Nanobody design against ComG operon protein 5

The target is ComG operon protein 5 from Planococcus, possibly a single domain of it: MLSLSMFFIVFGTLLPTFQYTQQAMHLKKEKMVAFETMHEGAKQIASGTVSGQRTVDGTLYRWEFSGDLCVSYENYRGEHETVCLN

The starting nanobody, numbered sequentially along the chain: QVQLQESGGGLVQPGGSLRLSCAASGLISDVNSTSWYRQAPGKERELVATTRSISGSTQYADSVKGRFTISRDNAKNTVSLQMNSLKPEDTAVYYCNLREFVGISLESYWGQGTQVTVSS

Predicted structure:
């Protein structure tokens, strides 16, 4: 049986850490999709295509080649993200 | 230039309901999302609800889930926030936020805000 103090440790420290880790994993998954989108855009540049987009899990990723190849999206927390290659 | 106008704020008793509306005008080409934020006195502005234009997906702050509903009215070109079971903690200025793509850039537009007050 668990003591009251063990109960407080679990709900006071370990649950917030788990929730924080899950948020970090979600952001990393979205960034991986952005890199995949960039890779797909790079394939299309050779054929003369300079922009495109795709939707993955409800998030729109837009890529554009204008000197640099960049991908922009709104992450699941509503923050604007951009990743670029030179 | 995109202009946003909020409406529907006011004074309501706890447990009551309000419906906020956000009307967008001007040249709107590539909307990514429309959101509602709120700011209580002395606090930071917080996200309340978002609807994403392409997927139609919605997202809510934990404090309002099950009580608030964001929806789009295509006939009126508006986004609404239905607020039910209102609590004094919901008292704030509510702001509409629209994000659109201009090329690769996500540009953000804000309304002037509408006051919501929940008190007995």
């Amino acid at each position: 049986m668990l003591s009251l103090s063990m109960f407080f440790i679990v709900f006071g420290t370990l649950l917030p850490t788990f929730q924080y880790t899950q948020q970090a994993m979600h952001l990393k998954k979205e960034k991986m999709v952005a890199f995949e989108t960039m890779h797909e855009g790079a394939k299309q540049i050779a054929s003369g295509t300079v922009s495109g987009q795709r939707t993955v899990d409800g998030t729109l990723y837009r890529w554009e080649f204008s000197g640099d190849l960049c991908v922009s999206y709104e992450n699941y927390r509503g923050e604007h993200e951009t990743v670029c290659l030179n | 230039q995109v202009q946003l106008q909020e409406s529907g704020g006011g004074l309501v008793q706890p447990g009551g309901s309000l419906r906020l509306s956000c009307a967008a005008s001007g040249l709107i080409s590539d909307v990514n999302s429309t959101s509602w934020y709120r700011q209580a006195p002395g606090k930071e502005r917080e996200l309340v609800a978002t609807t994403r234009s392409i997927s139609g997906s919605t997202q809510y702050a934990d404090s309002v889930k099950g009580r608030f509903t964001i929806s789009r009215d295509n006939a009126k070109n508006t986004v609404s926030l239905q607020m039910n079971s209102l609590k004094p903690e919901d008292t704030a200025v509510y702001y509409c936020n629209l994000r659109e793509f201009v090329g690769i850039s996500l540009e953000s537009y804000w309304g002037q805000g509408t006051q919501v007050t929940v008190s007995s």

All structures and effects on binding described here were computed, not measured.

The first step, F101→P in the binder's CDR3, ranked worse than the starting design. Neither could be placed on the target with confidence, so no contacts explain the difference. The starting design remained the current lead.

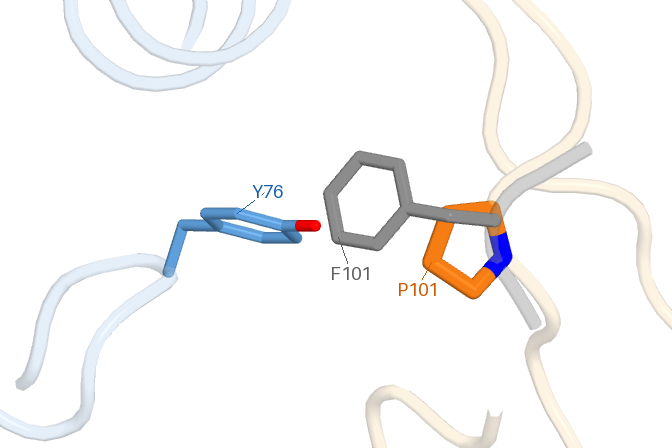
F101→P near target Y76, with the old binder laid onto the new pose; the old side chain is gray, the new one orange and target residues blue. These views use one predicted model apiece and draw its polar contacts as dashes; the description keeps to bonds found in a majority of the models.

G103→N, in the same loop, was predicted to diminish binding. Asparagine allows less backbone freedom than glycine, but with both binding modes uncertain, the cause was unclear. The edit was dropped.

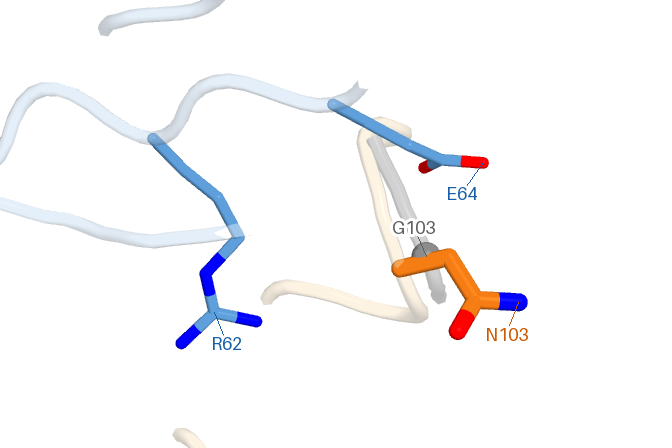
G103→N with target R62 and E64.

With L106→T, also in CDR3, predicted affinity was lower. A hydrophobic side chain gave way to a smaller, more polar one, again without a reliable model of the complex. Leucine stayed.

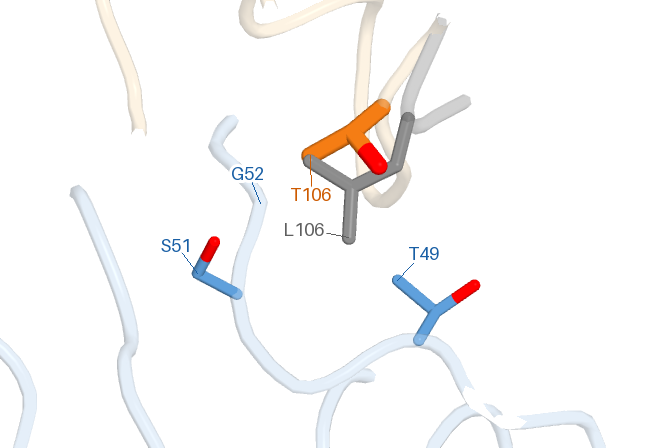
L106→T with target T49, S51 and G52, the old binder laid onto the new pose.

F101→W ranked better and became the current lead. The nanobody now had a credible pose, with W101 lying against target L60, R62 and S72, all on strands. The broad indole ring probably suited this patch because it could cover both the leucine and the long arginine side chain.

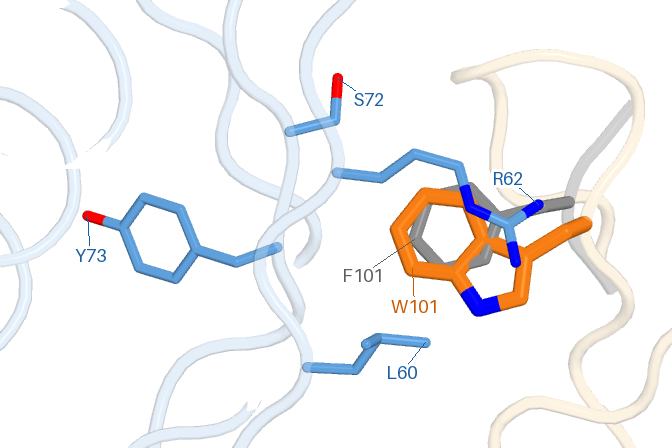
F101→W with target L60, R62, S72 and Y73.

In CDR2, R52→K was predicted to diminish binding and was not kept. The arginine had formed a salt bridge with target E74 and hydrogen bonds to the backbone of E74 and N75. Lysine hydrogen-bonded to target T59 instead, while binder I54 settled against target L60. The charge was unchanged, which suggests that arginine's reach and multiple hydrogen-bond donors mattered here.

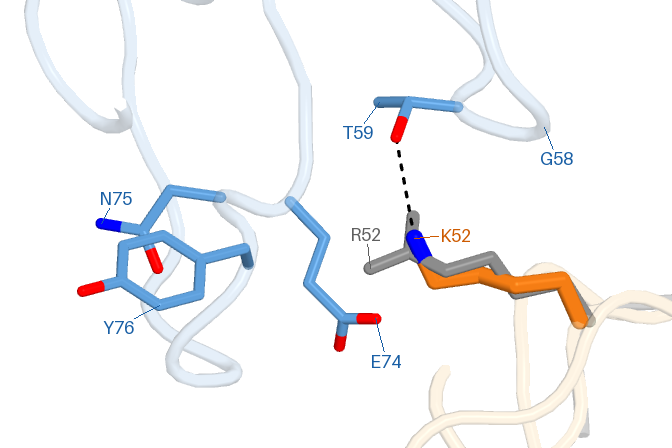
R52→K with target G58, T59, E74, N75 and Y76.

W101→Q ranked far worse than the current lead and was discarded. Tryptophan had covered target L60, R62 and S72, whereas the glutamine variant could not be docked reliably. A smaller, flexible, polar side chain was apparently no substitute for the ring.

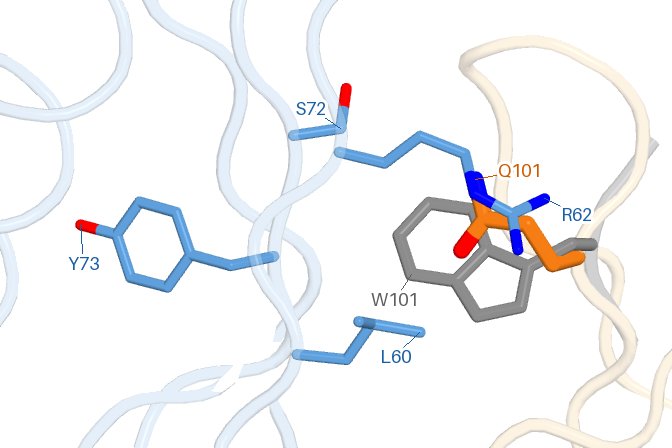
W101→Q laid onto the earlier design's pose, with target L60, R62, S72 and Y73.

The next step combined D30→G in CDR1 with R99→Y in CDR3, and predicted affinity was much lower. Binder D30 had made a salt bridge with target R62, and binder R99 had made one with target E74, along with a hydrogen bond to the G78 backbone. Both charges were removed and the pose became uncertain, so neither edit could be blamed individually. Neither was kept.

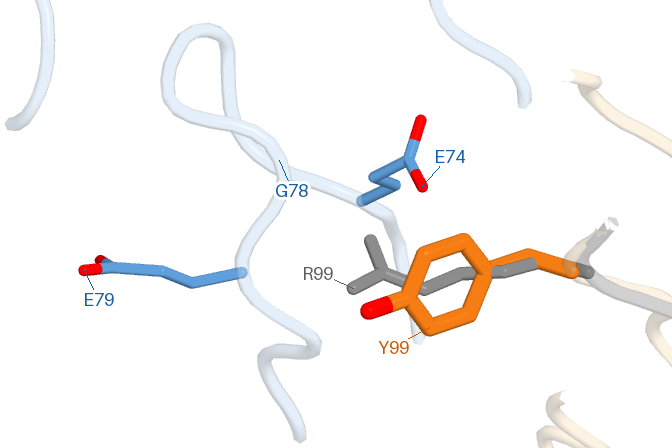
R99→Y laid onto the earlier design's pose, with target E74, G78 and E79.

R99→K was predicted to boost binding and joined W101 in the current lead. Lysine preserved the salt bridge to target E74 and the hydrogen bond to the G78 backbone, and it also nestled against E74. The slimmer side chain may have fitted more closely while supplying the same charge. The same swap thus had opposite predicted effects at binder positions 52 and 99.

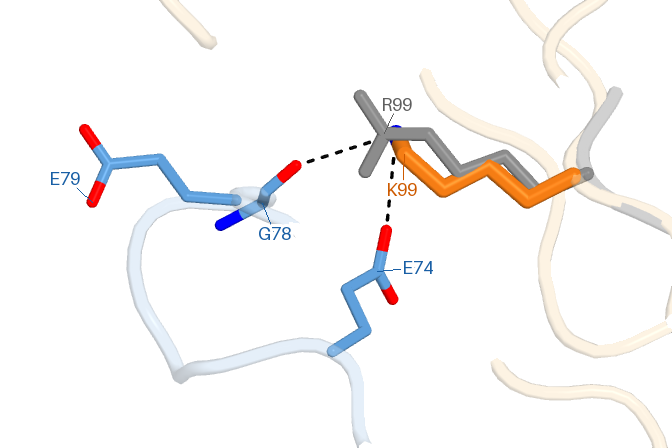
R99→K with target E74, G78 and E79.

I104→L in CDR3 ranked about the same, so the current lead stood. Isoleucine had rested on target R62, W63, E64, C70 and V71, with a hydrogen bond from its backbone to S72. Leucine kept that bond, traded side-chain contact with V71 for S72, and added a backbone hydrogen bond to target H80. Binder R52 also gained a bond to the target N75 backbone. Either isomer seemed able to fill this site.

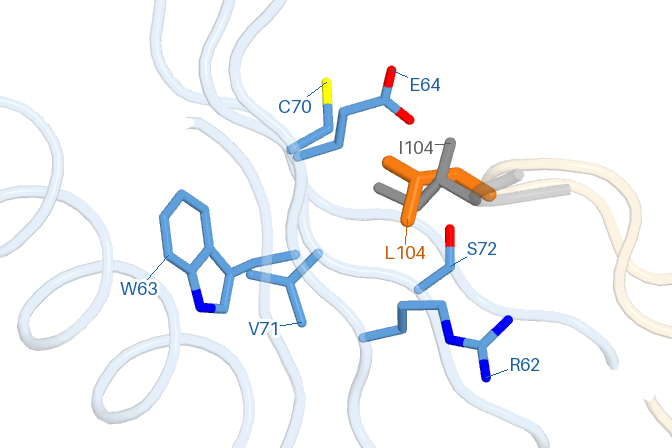
I104→L with target R62, W63, E64, C70, V71 and S72.

Pairing I54→A in CDR2 with I104→L gave higher predicted affinity, and both edits entered the current lead. I54 had only grazed target T55 and L60, while the smaller alanine sat against L60. L104 again exchanged target V71 for S72 and kept the backbone bond to S72. Because leucine alone had been neutral, the gain probably came from alanine, alone or together with leucine, perhaps by letting CDR2 approach more closely.

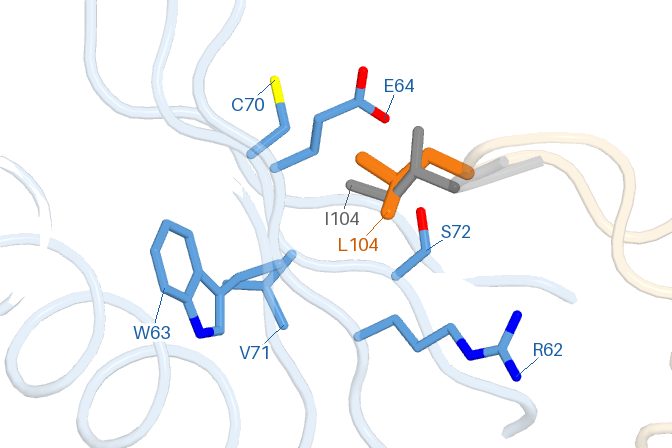
I104→L with target R62, W63, E64, C70, V71 and S72, in the variant also carrying I54→A.

L104→K was predicted to diminish binding sharply and was rejected. Of leucine's packing against target R62, W63, E64, C70 and S72, lysine retained only E64, although the backbone bond to S72 survived. Binder R52 also lost its salt bridge to target E74. Despite the nearby glutamate, this site appeared to need hydrophobic bulk more than a positive charge.

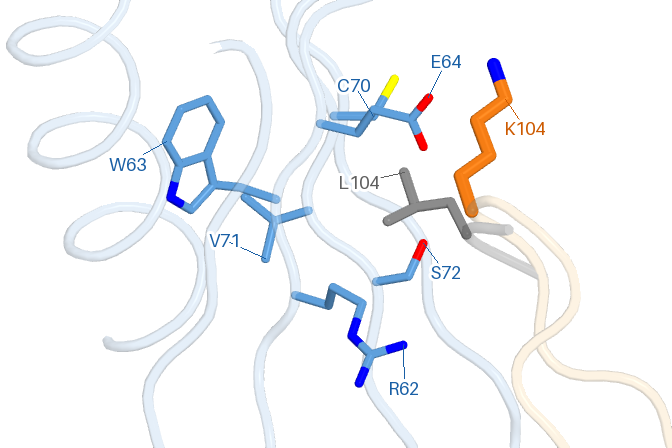
L104→K with target R62, W63, E64, C70, V71 and S72.

Predicted affinity was essentially unchanged by S33→A in CDR1, and serine was retained. Its hydroxyl had hydrogen-bonded to target E74, which alanine merely brushed. The salt bridge from binder R52 to target E74 and the contact of binder A54 with target L60 also disappeared. The contacts did not explain why these losses cost so little.

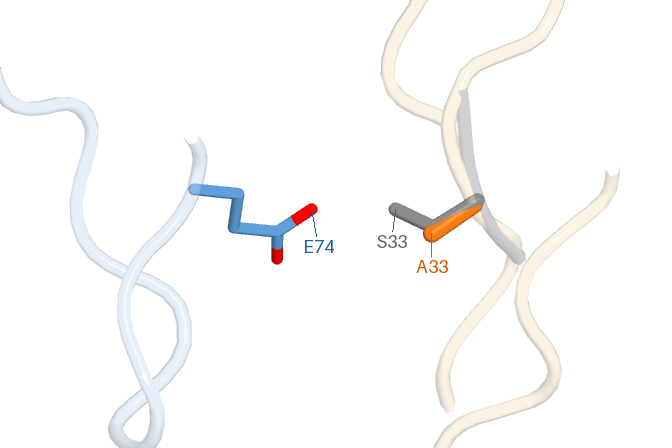
S33→A with target E74.

L104→S ranked far worse and was set aside. Like lysine, serine kept the backbone bond to target S72 but packed only against E64. Elsewhere, binder G103 gained a backbone hydrogen bond to target R62 and binder L106 met target Y73, while binder L47 and Q59 lost their packing on target R77 and Y76. That an uncharged replacement also fared poorly pointed to lost hydrophobic packing as the shared cause.

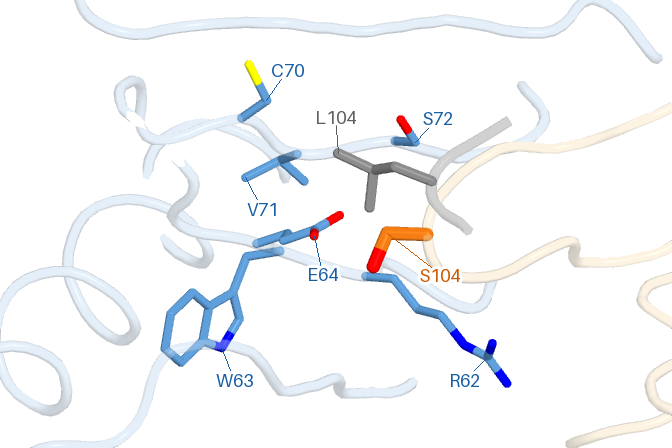
L104→S with target R62, W63, E64, C70, V71 and S72.

T50→V in CDR2 left predicted binding about level and was not adopted. Threonine and valine have similar shapes, and both made only glancing contact with target E74, so the hydroxyl seemed to matter little. A new hydrogen bond from binder Y37 to the target G78 backbone brought no evident benefit.

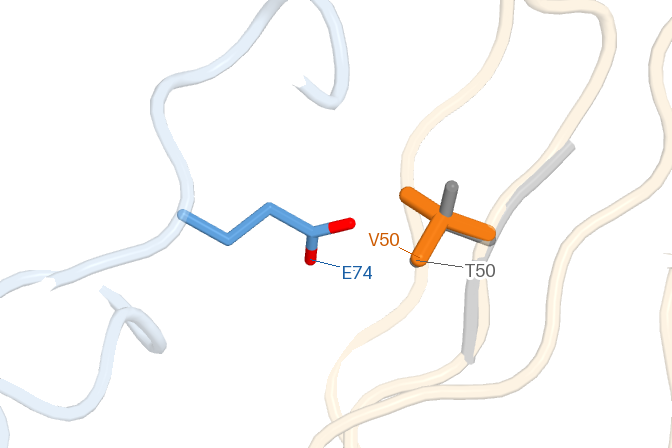
T50→V with target E74.

With Q59→L in CDR2 and L104→K together, predicted affinity was far lower, and the current lead was unchanged. Leucine at 59 still leaned on target Y76 but lost glutamine's hydrogen bond to that residue's backbone. K104 again packed only against target E64, now with backbone bonds to E64 and S72, and binder R52 gained hydrogen bonds to target T59 and the E74 backbone. L104→K alone had already caused a large drop, so the effect of Q59→L remained unresolved.

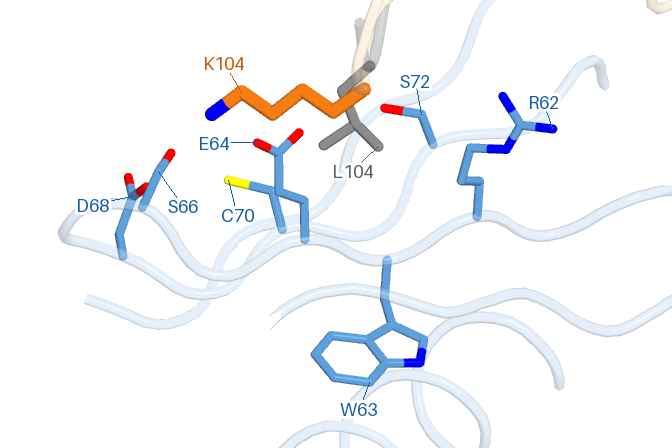
L104→K with target R62, W63, E64, S66, D68, C70 and S72, in the variant also carrying Q59→L.

L106→K was predicted to diminish binding greatly and was dropped. Leucine had lain against target E74 and H80, and with lysine there was no longer a dependable pose. Lying next to a glutamate evidently did not make this a good place for a positive charge.

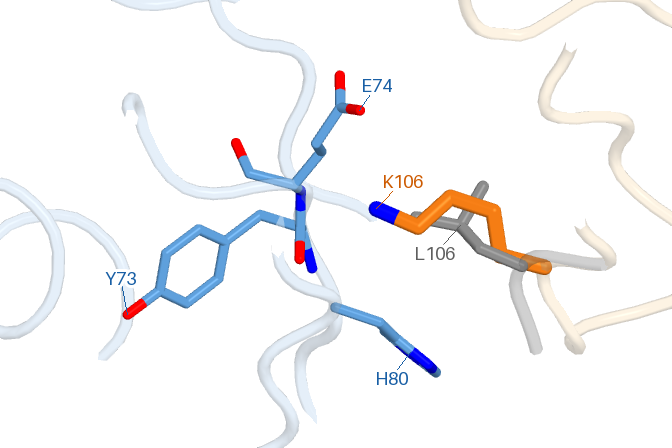
L106→K laid onto the earlier design's pose, with target Y73, E74 and H80.

Restoring the original residue with W101→F ranked far worse, so tryptophan stayed. Phenylalanine touched the same target residues, L60, R62 and S72, and binder R52 gained a bond to the target E74 backbone. However, binder A54 lost contact with target L60, and binder K99 lost its bond to the target G78 backbone. The larger ring may have both covered more surface and held neighbouring residues in place.

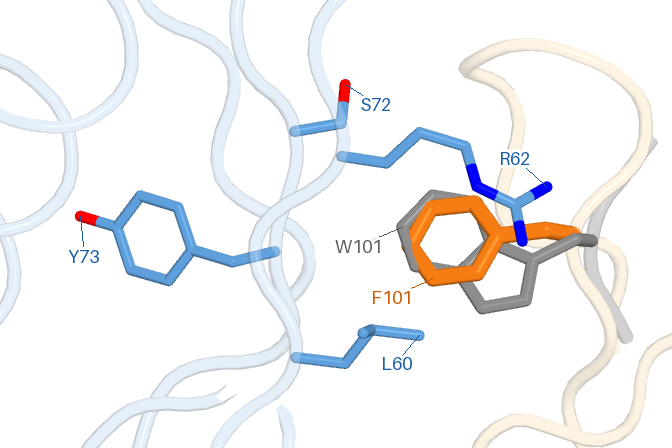
W101→F with target L60, R62, S72 and Y73.

L106→G gave much lower predicted affinity and was not kept. Leucine's packing on target E74 and H80 shrank to a faint contact with H80. Binder W101 now reached H80, but binder N32 and K99 lost their hydrogen bonds to target E74 and the G78 backbone. Together with the threonine and lysine results, this suggested a need for a sizeable nonpolar side chain.

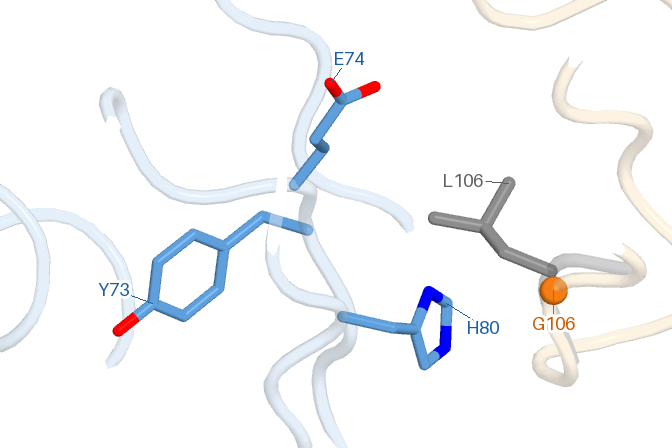
L106→G with target Y73, E74 and H80.

The best design overall carried I54→A, R99→K, F101→W and I104→L. It ranked far better than the start and had a confidently predicted interface.

Its sequence: QVQLQESGGGLVQPGGSLRLSCAASGLISDVNSTSWYRQAPGKERELVATTRSASGSTQYADSVKGRFTISRDNAKNTVSLQMNSLKPEDTAVYYCNLKEWVGLSLESYWGQGTQVTVSS

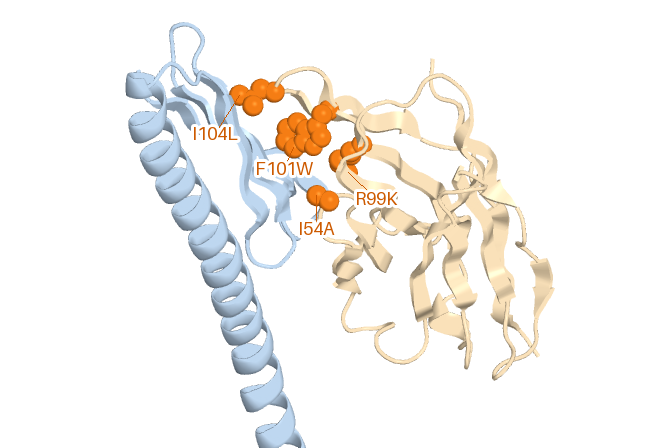
The final complex, with the target pale blue, the binder pale orange and side chains that differ from the start as orange spheres.

The predictions favor a binder whose CDR3 covers the target's strands with large hydrophobic side chains. They favor tryptophan at 101 over target L60, R62 and S72, leucine or isoleucine at 104 over target R62 to E64 and C70, and leucine at 106 against target E74 and H80. Smaller or polar replacements at these positions, including lysine at 104 or 106 and even phenylalanine at 101, are best avoided.

Around target E74, the predictions favor positive side chains, with lysine at binder 99 and arginine rather than lysine at 52. A small residue appears to suit binder 54, beside target L60, while positions 33 and 50 tolerated conservative changes. The modelled interface also paired binder D30 with target R62, N32 with E74, L47 with R77, S55 with G58 and Q59 with Y76, but none of these was tested alone.